Tuning a minibinder against Chamaesiphon dUTP diphosphatase

This site on dUTP diphosphatase from Chamaesiphon poses a mixed chemical problem. Its strand edges offer backbone hydrogen bonds, while the surface around them combines nonpolar patches, loops and charges of both signs. A binder has to pair with the strands and cover the oily patches without leaving polar groups buried and unpartnered. All structures and outcomes described here are computed, and none rests on a binding measurement.

Target sequence: MLKPNRGERKIVISVEYVLAAPEFRPLRAVDRAAALDVKAYLPVAPPDDFMESIRAQHDLFLTKYPEGSLYINGQKITDDLTIDLLQQSEPQLRFFVLAPGTQKIVNAGFKVGLSTDDPNKIATMLVCPRSGLACKNSITVINAPGIVDEHYPDWVGIGLVNHGGDLHLFSHGARIAQVMYLEVCVAQERVVAELTTVGERKGGFGHTGV

Starting design: DDDDKFSAKEVKDILKSVALLAAVLAAESDDDSPLNDIYEIDKFSKDISELIISVYFGDNVVVLEFKK

The binder has 68 residues. Its first strand and the loop before it pair with the target backbone at L93, F95 and V97, and its third strand pairs with target E52, I54 and A56. Its helix lies across a surface that includes target F61, L70, D79 and I83. Each candidate is made from the template, meaning the best design so far, and is compared with it. Edits always name binder residues.

Candidate 1. Y56F brings a large predicted loss of affinity. In the template, Y56 on the binder's second strand rests against target A45. Phenylalanine keeps the ring and removes only the hydroxyl, yet the candidate cannot be placed reliably on the target. The hydroxyl may support the binder's fold or suit a partly exposed position, but the A45 contact does not explain so large an effect.

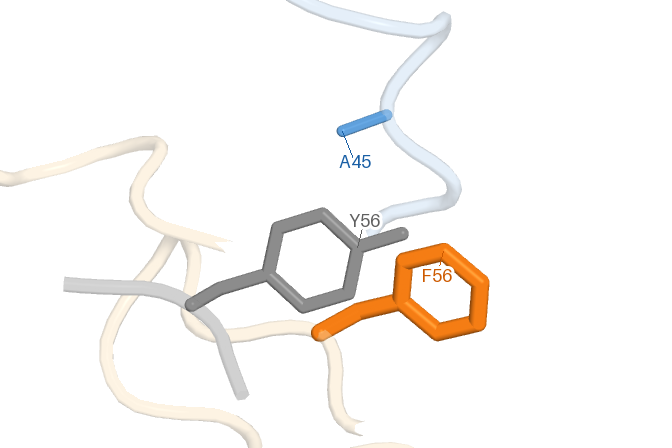
Y56F laid onto the template's pose near target A45, with the old side chain in gray, the new one in orange and the target in blue. In every panel, a dashed line is a polar contact in that particular model; only those that persist from model to model count as bonds in the text.

Candidate 2. With V62N, predicted affinity falls sharply. Binder V62 touches target I54 and sits between two third-strand residues that hydrogen-bond to the target backbone. The candidate has no dependable bound structure. Asparagine is polar and a poorer strand former than valine, so it may unsettle this paired segment.

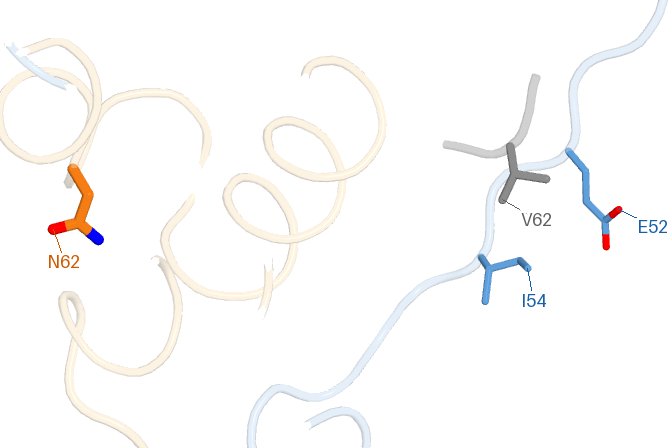
V62N laid onto the template's pose, beside target E52 and I54.

Candidate 3. V62T is expected to reduce affinity greatly. Threonine keeps valine's branched shape and suits strands, but puts a hydroxyl in place of a methyl near target I54. Again the binding mode is uncertain. Together with the asparagine result, this suggests that polarity is the difficulty at binder position 62.

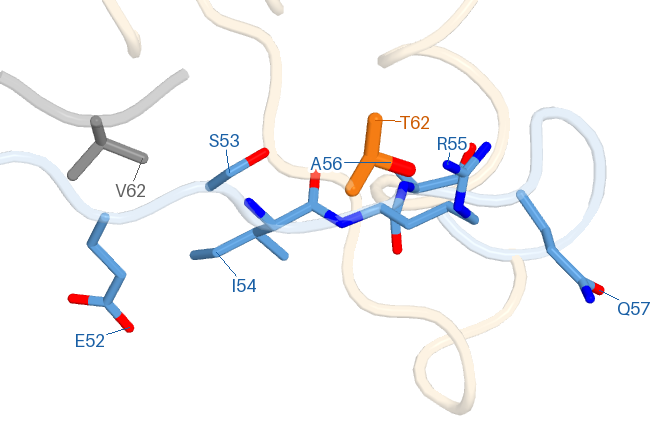
V62T overlaid on the template's pose, along target residues E52 to Q57.

Candidate 4. For F6I, predicted affinity is lower. F6 lies in the loop before the binder's helix and leans on target H58. A flat ring may meet histidine better than a branched aliphatic group does, although the candidate's placement is too uncertain to show what isoleucine touches.

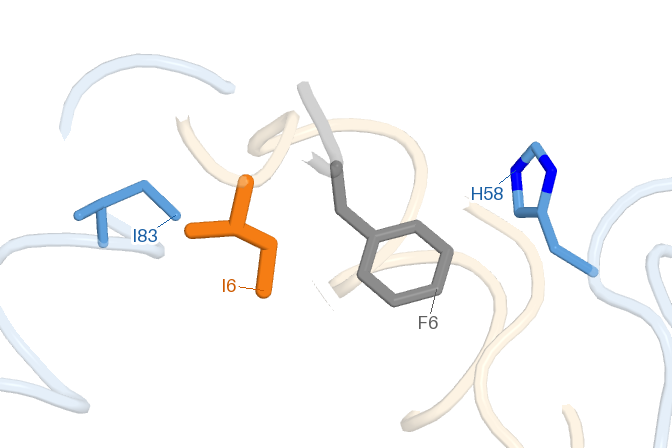
F6I laid onto the template's pose, with target H58 and I83.

Candidate 5. K12Y makes predicted affinity fall steeply. K12 on the binder's helix does two jobs: its hydrocarbon stem lies against target I77 and T82, and its charged tip forms a salt bridge with target D79. No reliable complex emerges with tyrosine. Losing the charge and fitting in a rigid ring could both contribute.

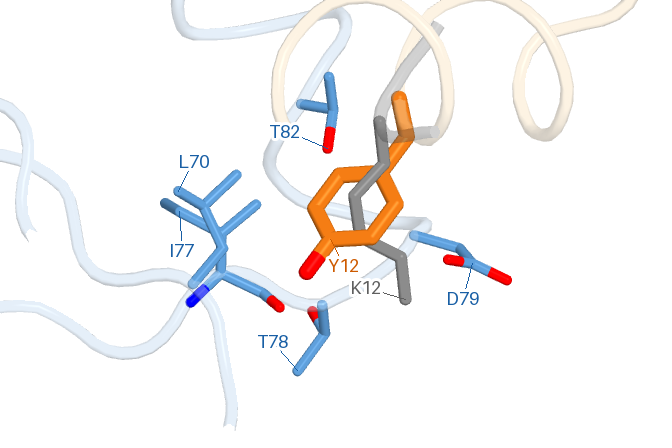
K12Y overlaid on the template's pose, among target L70, I77, D79 and T82.

Candidate 6. With Y39V, predicted affinity rises. Y39 on the binder's first strand makes a backbone hydrogen bond with target F95 and fits against target F95, V97 and L169. Valine keeps the hydrogen bond and gives up the packing. Elsewhere, binder I38 gains contact with target L42, while binder E40 loses its salt bridge to target R94 and binder F66 leaves target A56. The contacts alone do not account for the result; a compact, strand-favoring residue may let the paired strands settle more easily. This candidate becomes the template.

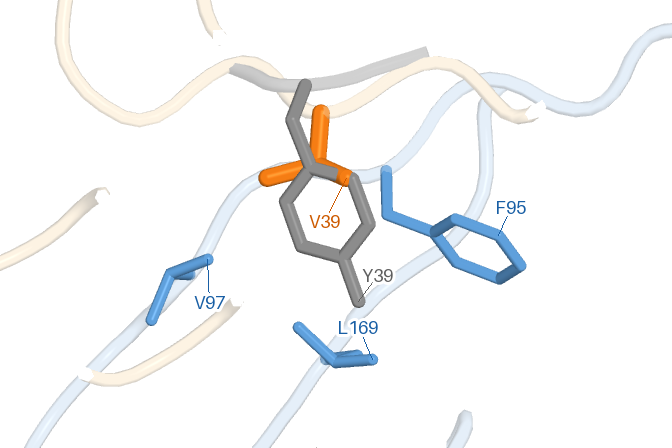
Y39V beside target F95, V97 and L169.

Candidate 7. I48K gives a predicted gain in affinity. In a binder loop, isoleucine sits against target I83, whereas lysine only grazes target I83 and Q87. Nearby binder residues engage that target helix instead: I41 reaches L86, F44 reaches I83, and the S45 backbone hydrogen-bonds to Q87. Binder V61 and V62 lose their packing with target M51 and I54. Lysine may be more comfortable facing water, allowing the loop to shift. The edit joins Y39V in the template.

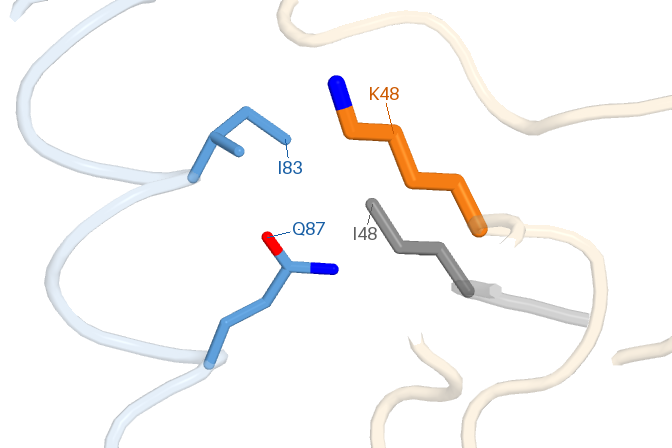
I48K near target I83 and Q87.

Candidate 8. For K16R/E40Y/D59P, predicted affinity is higher. On the binder's helix, K16 hydrogen-bonds to the backbone of target G68 and touches target L70. Arginine, with its broader set of donors, bonds to the backbone of target P66 and S69 and lies over G68. On the first strand, E40 hydrogen-bonds to target Q92 and contacts Q92 and R94. Tyrosine keeps both as neighbors, adds target V44 and A45, and hydrogen-bonds instead to the backbone of target P43. Binder loop position 59 only brushes the target as either aspartate or proline.

Elsewhere, binder K9 gains a salt bridge to target E67 and contact with D79, binder K12 reaches target L70, and binder A19 leaves target L167. The new bonds to target loops are a plausible cause, but no single edit can be credited. All three pass into the template.

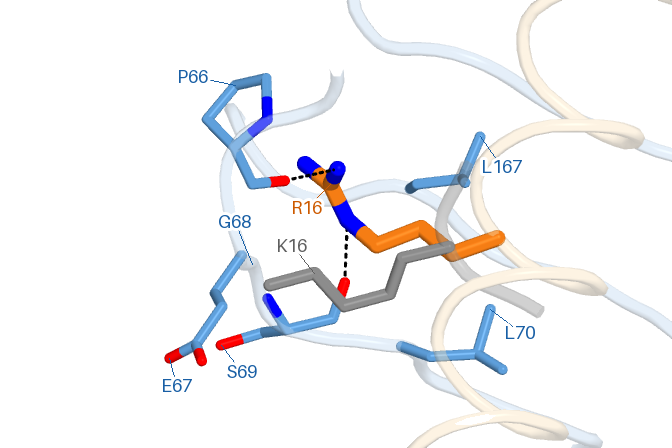
K16R beside target residues P66 to L70 and L167.

Candidate 9. A19S leaves predicted affinity about the same. Alanine on the binder's helix touches target V97 and L169, and serine retains only V97, while binder R16 picks up target L167. A small polar group seems tolerated here without adding anything. The template keeps alanine.

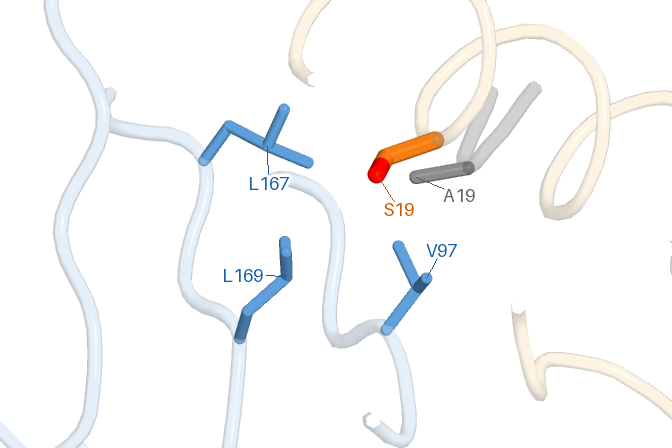
A19S with target V97, L167 and L169.

Candidate 10. L15I/V39L/Y40D produces no clear change in predicted affinity. At binder helix position 15, isoleucine keeps target L70 and trades L169 for L86. Leucine at 39 preserves the backbone bond to target F95 and reaches V97. Aspartate at 40 gives up tyrosine's contacts with target P43, V44, A45 and Q92, but forms a salt bridge with R94. Several neighboring contacts also shift. Gains and losses may cancel, or each edit may matter little, and none is carried forward.

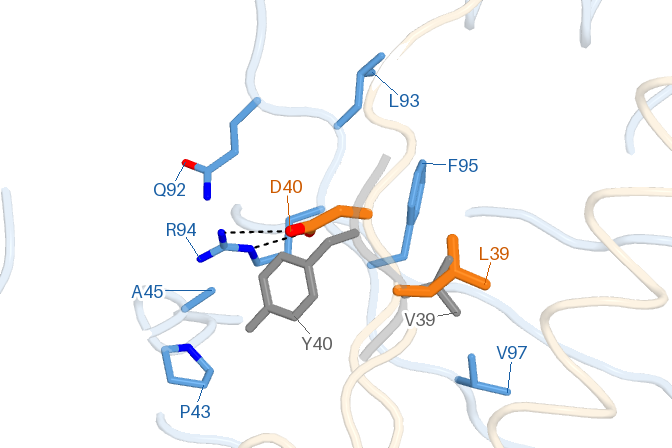
Y40D and V39L among target P43, A45, Q92, R94, F95 and V97.

Candidate 11. With E65R, predicted affinity holds roughly steady. E65 on the binder's third strand forms a salt bridge with target R55 and a backbone hydrogen bond with target A56. Arginine puts a like charge near R55, and its backbone pairs with target H58 instead. Binder K9 and K12 add contacts with target E67 and G68, respectively. The salt bridge may be worth little, as is common where water screens charges. The template is unchanged.

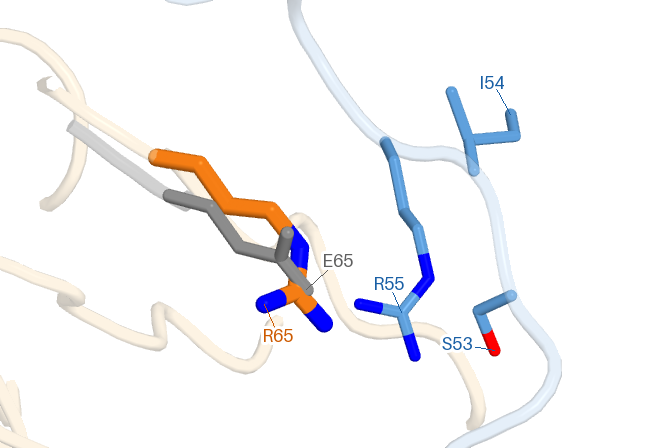
E65R next to target S53, I54 and R55.

Candidate 12. E65D is expected to have little effect on affinity. The shorter acid keeps the salt bridge to target R55 but lacks the backbone bond to target A56. Binder L64 now touches A56, and binder L20 meets target Y65. Position 65 thus appears to accept either charge, and glutamate stays.

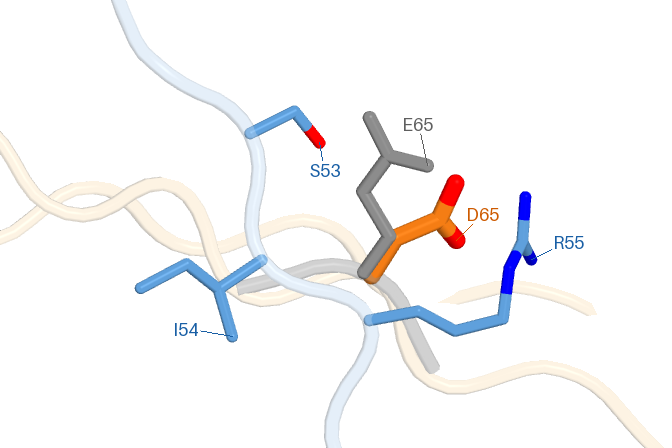
E65D next to target S53, I54 and R55.

Candidate 13. L15P/Y40P/V62M causes a large predicted loss of affinity. In the template, binder L15 contacts target L70 and L169, Y40 spans the target's P43 loop and R94, and V62 touches target I54. The candidate has no trustworthy bound arrangement to compare. Proline lacks a backbone NH and restricts the chain's geometry, so placing it in both a helix and a pairing strand is a likely cause, though this candidate alone cannot separate the edits.

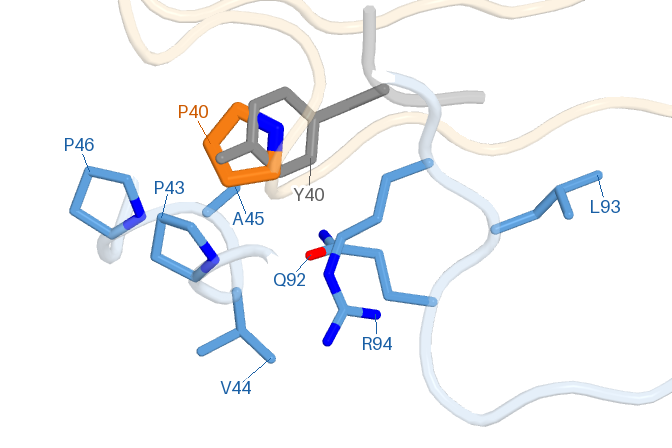
Y40P laid onto the template's pose, with target P43 to P46 and Q92 to R94.

Candidate 14. After I14V, predicted affinity is essentially level. Neither residue at this binder helix position makes lasting contact with the target, and the only addition is binder R16 touching target L167. Removing one carbon here appears to matter little, and the template retains isoleucine.

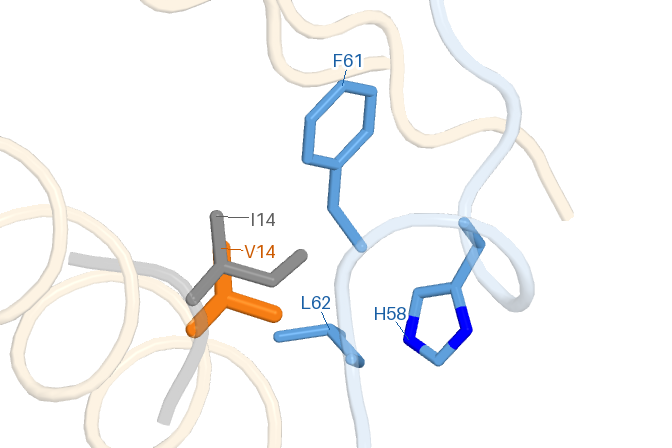
I14V with target H58, F61 and L62.

Candidate 15. V62M alone leaves predicted affinity much as it is. Methionine only skims target I54, where valine sits against it. Binder L20 gains target Y65, and binder D37 loses its packing with target K104. Since methionine is tolerated while asparagine and threonine fare badly on the starting template, nonpolar character seems to matter more than close contact with I54. The result also points to one or both prolines as the trouble in candidate 13. Valine stays.

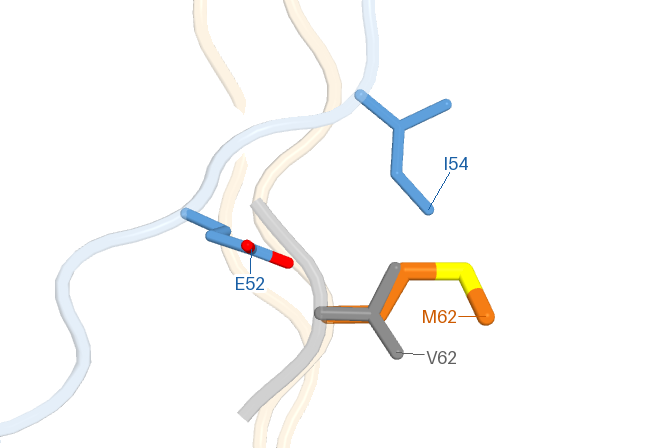
V62M beside target E52 and I54.

The best design overall is candidate 8, which carries K16R/Y39V/E40Y/I48K/D59P relative to the start. Its predicted affinity is far higher than the starting design's, and its interface is modelled with confidence.

Final design: DDDDKFSAKEVKDILRSVALLAAVLAAESDDDSPLNDIVYIDKFSKDKSELIISVYFGPNVVVLEFKK

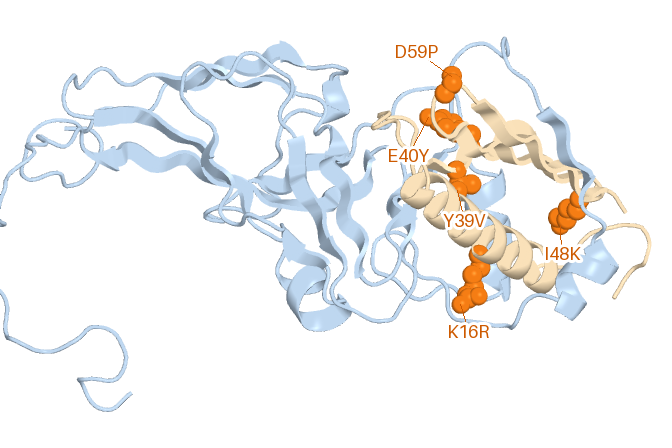
The whole final complex, with the target in pale blue, the binder in pale orange and the side chains that differ from the start as orange spheres.

The predictions favor a binder that pairs with both target strand edges, through positions 37, 39 and 41 on one side and 61, 63 and 65 on the other. Along these strands they prefer valine to tyrosine at 39 and a nonpolar side chain at 62. Nonpolar binder residues V11, I41 and F44 cover the target's I83 and L86 patch, and L15 covers target L70 and L169. Binder position 12 is best served by lysine near target D79, position 56 by tyrosine, and loop position 48 by lysine rather than isoleucine. Arginine at 16 and tyrosine at 40, both bonding to target loop backbone, are favored as a set with proline at 59. Positions 14, 19 and 65 tolerate the edits tried.

The predictions argue against polar residues at binder position 62, removing the hydroxyl at 56, tyrosine at 12, replacing the ring at 6 with isoleucine, and putting prolines into the helix and first strand together.